# Side-chain swaps in a nanobody designed against a LysR family regulator

The target is a LysR family transcriptional regulator from Spirochaetales, and the sequence used may cover just one of its domains. The site is largely helical, with hydrophobic side chains set among charged ones. All structures and effects on binding described here are computed estimates, and none has been measured.

Target sequence: MDLDHRFGVRFTLKGSCGPFFGPGVVRLLCHIRSGLSLNKAAREMRMAYSKAWRIVKEAEKEFGFPLLESSIGGRDGGGSRLTSRGESVLDAYLLIEHQLLETAQRLYDQQLEPLLNPPK

Starting nanobody: EVQLVESGGGTVQPGGSLRLSCEVSGTNIIVFRMGWDRQAPGKQRELVATIEGYRIEIYADSVKGRFAISRDKDKNTVYLEMNNLKPEDTAVYYCDVRGYSRRAGEIGPSWGQGTQVTVSS

In silico complex, binder last:
């Protein structure tokens, strides 16, 4: 299935100094949840490891709790997995995003699409 | 309650193709993660592919470039296009989902009964 929307929706949590939790860090965390180390997840996103580390730490600072924890015996000396609270905020984000997209699609179809493609 | 129906499995020769589908049904459920696991005889269940959130597609290294996951925008149906199949792809393929319903709260992880894929010469 192709989710080719004629619009996009970006859901981003804002903290004291601006955005801190949105599509980028969420994608990174999804890769880690699937079993990748932080380093490999960053590589999948074509992101420098240092940047991946910083955006996770910034999100942890804003939430006030860890999103990642070390796994013992990681191959690159520091495997990671999501904390229980990390899993919870990731799931909540994905649920909110899904509902926003469904609602936006419905409203677009009802209120904007007819103006762009009027019936004749 | 979530109900899962997988289909599309079968027997093919190496290099062949199959398309798996999984229809997820339930009243008032929002499915925010849909994917596929597989389990070969004597091996642990492993992730094959999943879609999370807005178009986040994740693939196991062993299937990248050969498999494509997609989701039907009009229903909770997920597909797995499997191309250039190899004997090591032989396994039971399970659809898995994670969702939410207002009545039951968090749903999943839930798995279907599985569909057999066999790649043999």
């Amino acid at each position: 299935m192709d989710l080719d929307h004629r619009f996009g929706v970006r859901f981003t949590l804002k903290g004291s100094c601006g955005p801190f939790f949105g599509p980028g860090v969420v994608r990174l965390l999804c890769h880690i949840r699937s079993g990748l180390s932080l380093n490999k997840a960053a590589r999948e996103m074509r992101m420098a490891y240092s940047k991946a580390w910083r955006i996770v730490k910034e999100a942890e600072k804003e939430f006030g709790f860890p999103l990642l924890e070390s796994s013992i015996g990681g191959r690159d000396g520091g495997g990671s997995r999501l904390t229980s609270r990390g899993e919870s905020v990731l799931d909540a984000y994905l649920l909110i995003e899904h509902q926003l997209l469904e609602t936006a699609q419905r409203l677009y179809d009802q209120q904007l699409e007819p103006l762009l493609n009027p019936p004749k | 309650e979530v109900q899962l129906v997988e289909s599309g499995g079968g027997t093919v020769q190496p290099g062949g193709s199959l398309r798996l589908s999984c229809e997820v049904s339930g009243t008032n459920i929002i499915v925010f993660r849909m994917g596929w696991d597989r389990q070969a005889p004597g091996k642990q269940r492993e992730l094959v592919a999943t879609i999370e959130g807005y178009r986040i597609e994740i693939y196991a290294d062993s299937v990248k470039g050969r498999f494509a996951i997609s989701r039907d925008k009009d229903k909770n149906t997920v597909y797995l296009e499997m191309n250039n199949l190899k004997p090591e792809d032989t396994a039971v393929y399970y659809c898995d989902v994670r969702g939410y319903s207002r009545r039951a709260g968090e749903i999943g992880p839930s798995w279907g009964q599985g569909t057999q894929v066999t790649v043999s010469s």

Residues are numbered sequentially along each chain, without an antibody numbering scheme. In the starting model, CDR1 and CDR3 face the target helix bearing Asp91, Leu94 and Leu95, while CDR2 spans from that helix to the one bearing Arg27, Cys30 and Arg33. Each mutant is made from the current lead, initially the starting nanobody, and compared with it.

## CDR1 and CDR3 at the Asp91 helix

F32T+R98K changes two binder residues: Phe32, which rests against target Asp91, Leu94 and Leu95, and Arg98, which forms a salt bridge with Asp91. The mutant is expected to be a weaker binder and is set aside. Neither new side chain holds a steady contact, the nanobody shifts, and its Ile30 leaves target Leu95 and Gln99. Losing the ring, the salt bridge or both could loosen this patch.

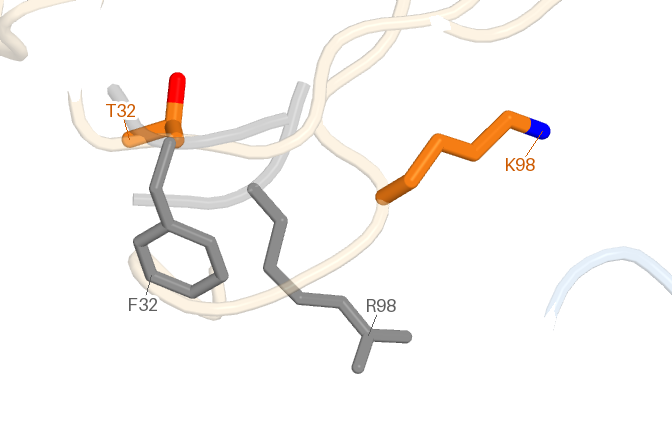
F32T+R98K with the old binder laid onto the new pose, old side chains in gray and new ones in orange; target residues, blue in the close-ups, are too distant to appear here. Throughout, dashed lines are the polar contacts of just the one model drawn; the text goes by what most predictions agree on, which may be fewer bonds.

## CDR2 across the two helices

Y54K replaces a binder tyrosine that lies against target Glu97 and Leu101 and makes a backbone hydrogen bond to Glu97. The swap is predicted to be neutral, so the current lead stands. Lysine gives up the Glu97 contacts but lies along His98 and Leu101 and pairs with Glu102, which may be a roughly even exchange.

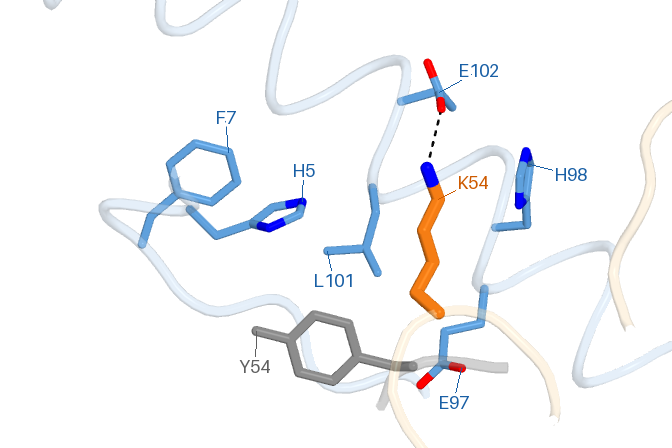
Y54K beside target Glu97, His98, Leu101 and Glu102.

In I56A+Y100F, binder Ile56 starts out against target Arg27 and Cys30, and binder Tyr100 against Leu95. The pair is predicted to be strongly deleterious and is dropped. The model cannot place this mutant reliably. Alanine removes most of a hydrophobic side chain, whereas phenylalanine removes only a hydroxyl, so position 56 is the likelier cause, though the two are not separated.

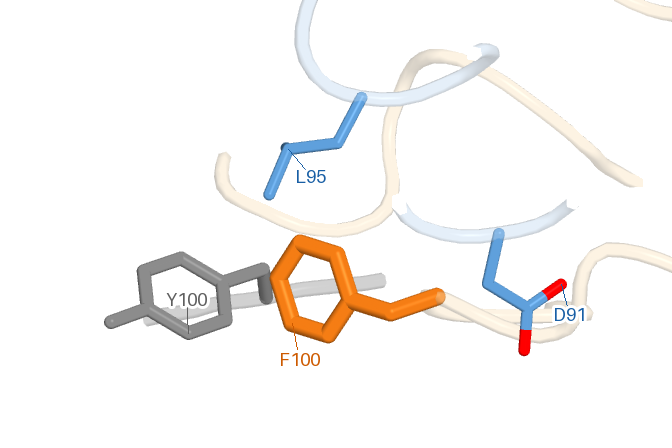
Y100F near target Asp91 and Leu95, with the mutant laid onto the earlier design's pose.

Y54D+I58Y alters the binder tyrosine at target Glu97 and Leu101 together with Ile58, which covers target Cys30, His31 and Ser34. A much weaker binder is expected, and neither swap is kept. No dependable binding geometry emerges. Aspartate would bring a negative charge close to Glu97, and a tyrosine might crowd the space that isoleucine fills. Either could be responsible.

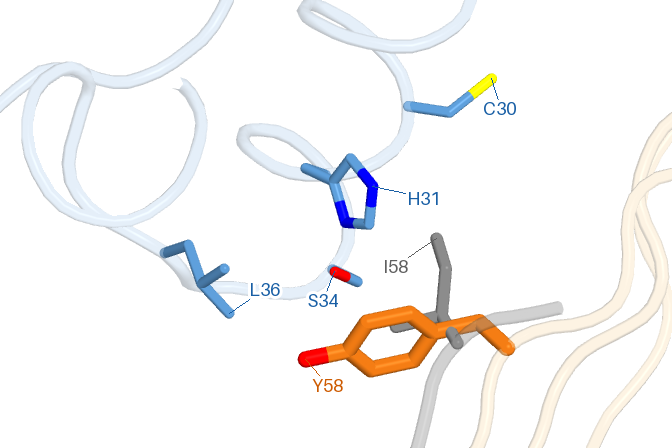
I58Y near target Cys30, His31, Ser34 and Leu36.

F32H+Y54P exchanges two aromatic residues of the binder, Phe32 on target Asp91, Leu94 and Leu95, and Tyr54 on Glu97 and Leu101. Predicted binding is essentially unchanged, and the current lead stays. Histidine keeps the neighbors of phenylalanine, perhaps because it too is a flat ring. Proline still meets Glu97 and Leu101, without the hydrogen bond, and binder Arg98 gains a salt bridge to target Glu87.

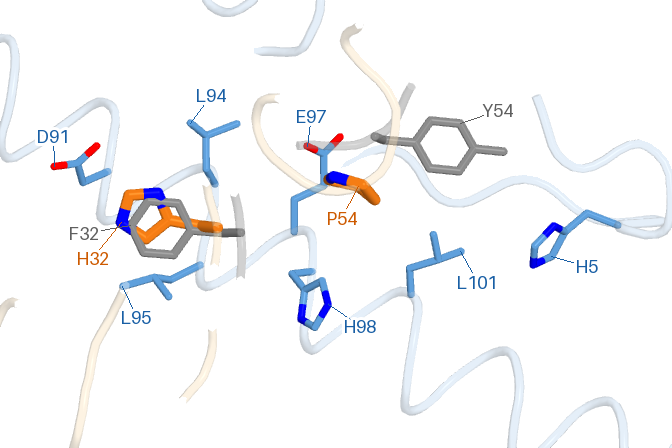
F32H+Y54P with target Asp91, Leu94, Leu95, Glu97, His98 and Leu101.

Y54P+E57I combines the same swap of Tyr54, beside target Glu97 and Leu101, with one at binder Glu57, which has no stable contact. This mutant is expected to be a stronger binder and becomes the current lead, carrying both swaps forward. Pro54 nestles against Glu97, His98 and Leu101, while Ile57 stays off the target. Binder Arg55 now forms a salt bridge with Glu97 and a hydrogen bond to the backbone of target Val9, and binder Lys73 reaches target Asp4. Proline may stiffen the loop in a shape that presents Arg55, and removing the glutamate may also help free it. Neither swap is tested alone.

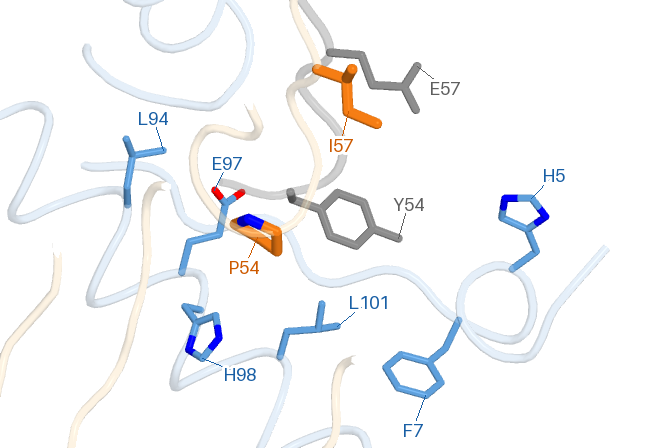
Y54P+E57I with target Leu94, Glu97, His98 and Leu101.

F32P+R55I removes the binder's ring from target Asp91, Leu94 and Leu95 and its arginine from Val9 and Glu97. The prediction is strongly deleterious, and the mutant goes no further. Pro32 retains only Leu94, and Ile55 merely grazes target Met1. Isoleucine has no polar group to replace the bonds of arginine, and proline covers little of the helix, so both plausibly contribute.

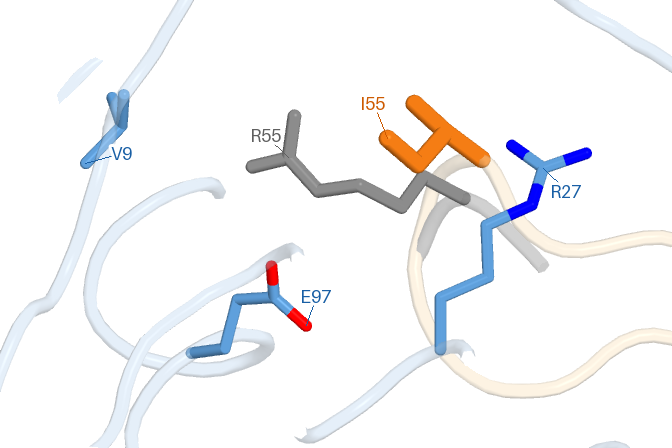
R55I near target Val9, Arg27 and Glu97.

R55K changes only the binder arginine that links the target's Val9 backbone and Glu97. It is predicted to be neutral and is not adopted. Lysine reproduces both bonds, suggesting that another long, positive side chain can do the same job. The binder's Ile58 leaves target Ser34 and its Lys73 leaves Asp4, at no evident cost.

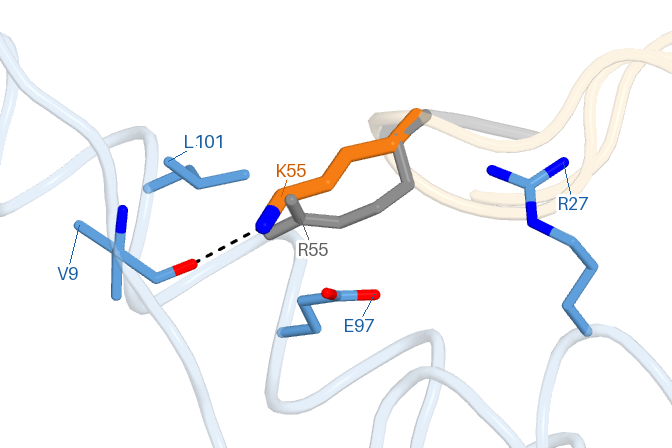
R55K with target Val9, Arg27, Glu97 and Leu101.

I56L substitutes an isomer for binder Ile56, which in the current lead sits on target Val26, Arg27 and Cys30. The mutant is expected to be a much weaker binder, so isoleucine stays. Leucine keeps Arg27 and Cys30 but misses Val26, and binder Lys73 parts from Asp4. The contact changes are small for so large an effect. Branching next to the backbone may matter for the fit or the loop's shape, which would also agree with the result for the alanine-containing mutant.

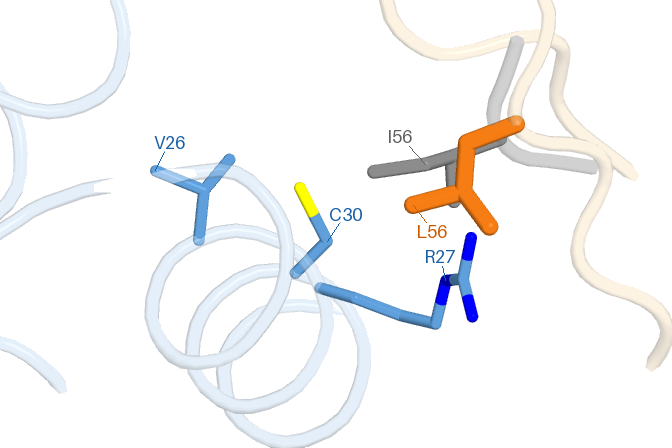
I56L against target Val26, Arg27 and Cys30.

G53P places a ring at binder Gly53, which only brushes target Leu94. This swap is predicted to be severely deleterious and is discarded. The model finds no convincing placement for the nanobody. Glycine permits backbone angles that proline cannot adopt, and a second proline directly before Pro54 may distort the loop or crowd the helix.

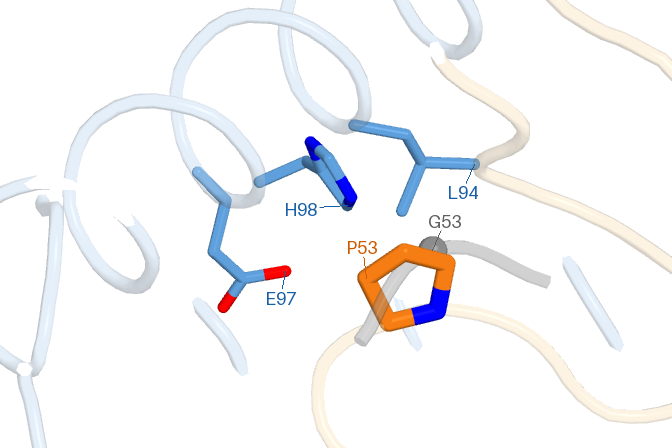
G53P near target Leu94, Glu97 and His98.

I51M changes binder Ile51, a CDR2 residue without steady target contacts. The swap is predicted to be beneficial, and Met51 is carried into the current lead. Methionine also stays clear of the target. Binder Arg33 gains a salt bridge with target Asp91, while the contact between Lys73 and Asp4 is lost. Repacking within the nanobody might adjust its loops, but the contacts give no direct explanation.

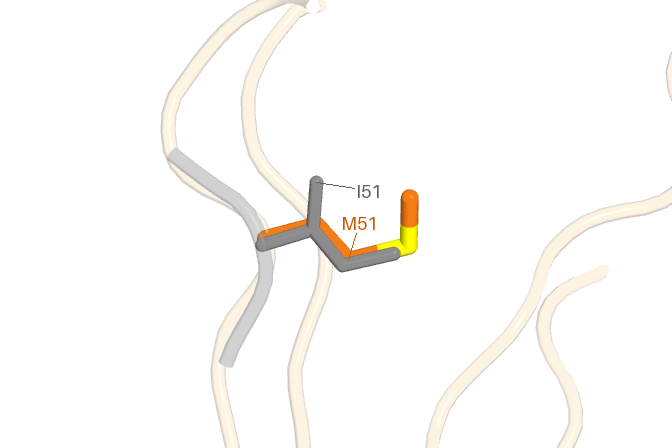
I51M, with no target residue near enough to be drawn.

## The charged patches around Asp91 and Glu97

R33S+P109H involves binder Arg33, which pairs with target Asp91 but also presses against the target's own Arg33, and binder Pro109, which has no lasting contact. A stronger binder is expected, and both swaps enter the current lead. Ser33 lightly touches target Leu94, and His109 remains off the interface. Binder Arg98 now lies against target Arg33, and binder Ile107 reaches Asp91. Removing one arginine from a crowded positive cluster may be worth more than its salt bridge, although Arg98 still faces a like charge and His109 could contribute indirectly.

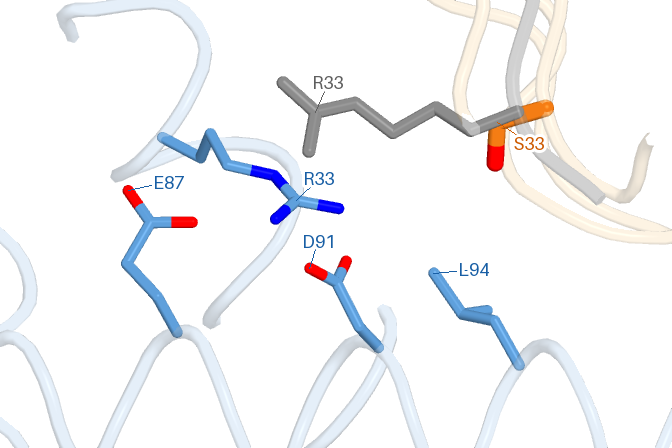
R33S with target Arg33, Glu87, Asp91 and Leu94.

R55Q removes the charge from binder Arg55, the partner of target Glu97 and the Val9 backbone. No real change in binding is predicted, and arginine is retained. Glutamine hydrogen bonds to both partners, touches Leu101 and adds a backbone hydrogen bond to target Arg27. Together with the lysine result, this suggests that reach and hydrogen bond donation matter more here than charge.

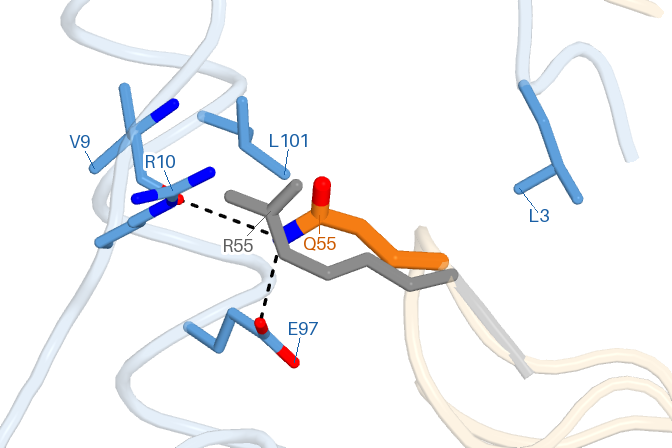
R55Q with target Val9, Arg10, Glu97 and Leu101.

F32V+R98W acts on binder Phe32, now touching target Asp91, Leu94, Leu95 and His98, and on binder Arg98, which bridges Glu87 and Asp91. The combination is predicted to be highly deleterious, leaving the current lead in place. Valine reaches only the leucines. Tryptophan lies on Asp91 and Leu95 but cannot form salt bridges, binder Ile107 loses its hold on those residues, and binder Glu106 comes close to Asp91. Reduced packing and poorer charge matching may both be involved.

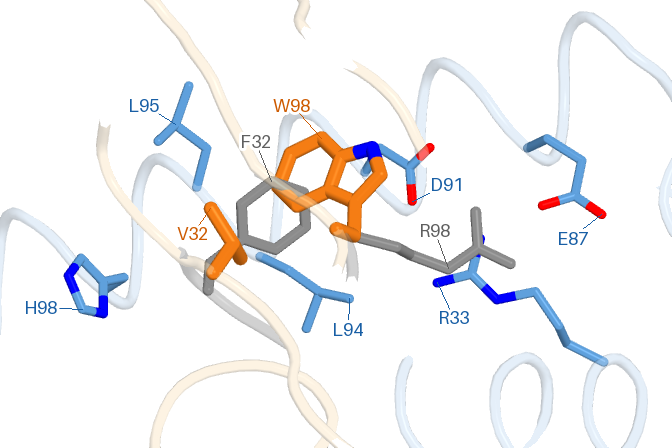
F32V+R98W with target Arg33, Glu87, Asp91, Leu94, Leu95 and His98.

F32T alone replaces the binder ring that spans target Asp91, Leu94, Leu95 and His98. This mutant is expected to be a weaker binder, and phenylalanine is kept. Threonine holds the leucines but loses Asp91 and His98. CDR2 loosens too, with Pro54 leaving target His98, Ile56 leaving Val26, and Arg55 no longer lying against Glu97. The ring therefore seems to help seat the neighboring loop as well as cover the helix.

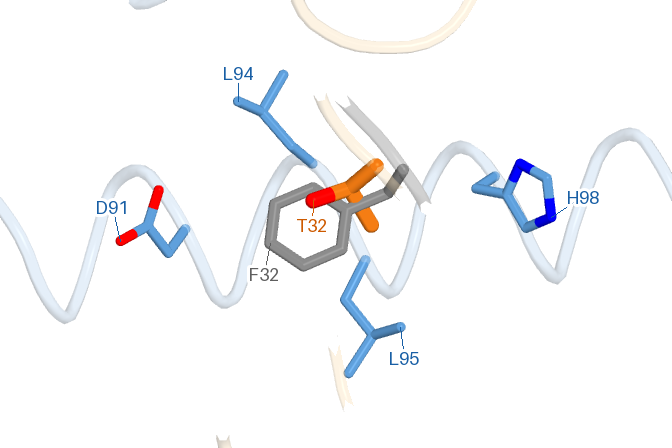
F32T against target Asp91, Leu94, Leu95 and His98.

R55K+R102Y changes binder Arg55, bonded to target Val9 and Glu97, and binder Arg102, which makes no consistent contact. The pair is predicted to be neutral and is not carried forward. Lysine again preserves both bonds and also touches Leu101, while Tyr102 only skims target Gln99. Keeping the polar links while adding little buried surface probably explains the result.

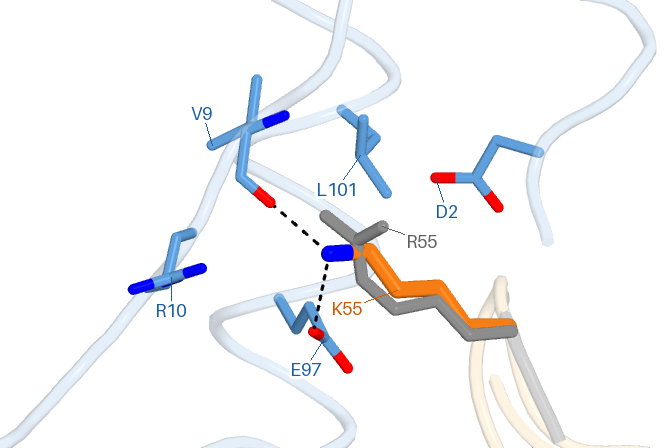
R55K with target Val9, Arg10, Glu97 and Leu101.

## The interface as a whole

The best design is the starting nanobody with R33S+I51M+Y54P+E57I+P109H. It is expected to be a much stronger binder than the start, and its interface is modelled with confidence.

Final nanobody: EVQLVESGGGTVQPGGSLRLSCEVSGTNIIVFSMGWDRQAPGKQRELVATMEGPRIIIYADSVKGRFAISRDKDKNTVYLEMNNLKPEDTAVYYCDVRGYSRRAGEIGHSWGQGTQVTVSS

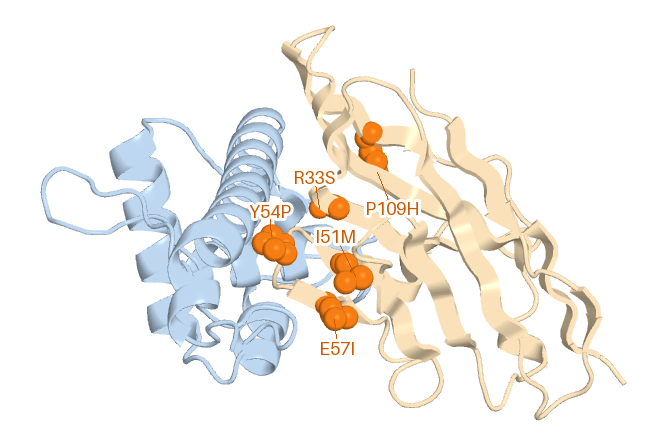
The final complex, with the target in pale blue, the binder in pale orange and the side chains that differ from the start as orange spheres.

The predictions favor a binder that packs against both helices. On one, binder position 32 prefers a flat ring over target Leu94 and Leu95, with phenylalanine retained and histidine tolerated in a double mutant. Binder Ile30, Tyr100 and Ile107 also cover Leu95. On the other helix, position 56 favors isoleucine against target Val26, Arg27 and Cys30, with binder Ile58 alongside on Cys30 and His31. Between them, the favored CDR2 has Gly53 followed by Pro54, which rests on target Glu97, His98 and Leu101.

Among polar contacts, the predictions favor a long hydrogen bond donor at binder position 55, whether arginine, lysine or glutamine, to join target Glu97 and the Val9 backbone. Arg98 pairs with target Glu87 and Asp91, though it is only ever changed together with Phe32. A small residue at binder position 33 appears to suit the space beside target Arg33. The binder's Glu52 and Lys64 form salt bridges with target Arg33 and Glu44, respectively, but are untested. Met51, Ile57 and His109 make no steady contact, so any benefit from them is probably indirect.

The clearest choices to avoid, according to the predictions, are threonine at binder position 32, proline at 53 and leucine at 56. Valine or proline at 32, aspartate at 54, isoleucine at 55, alanine at 56, tyrosine at 58, lysine or tryptophan at 98 and phenylalanine at 100 appear only in disfavored double mutants, so their individual effects remain uncertain.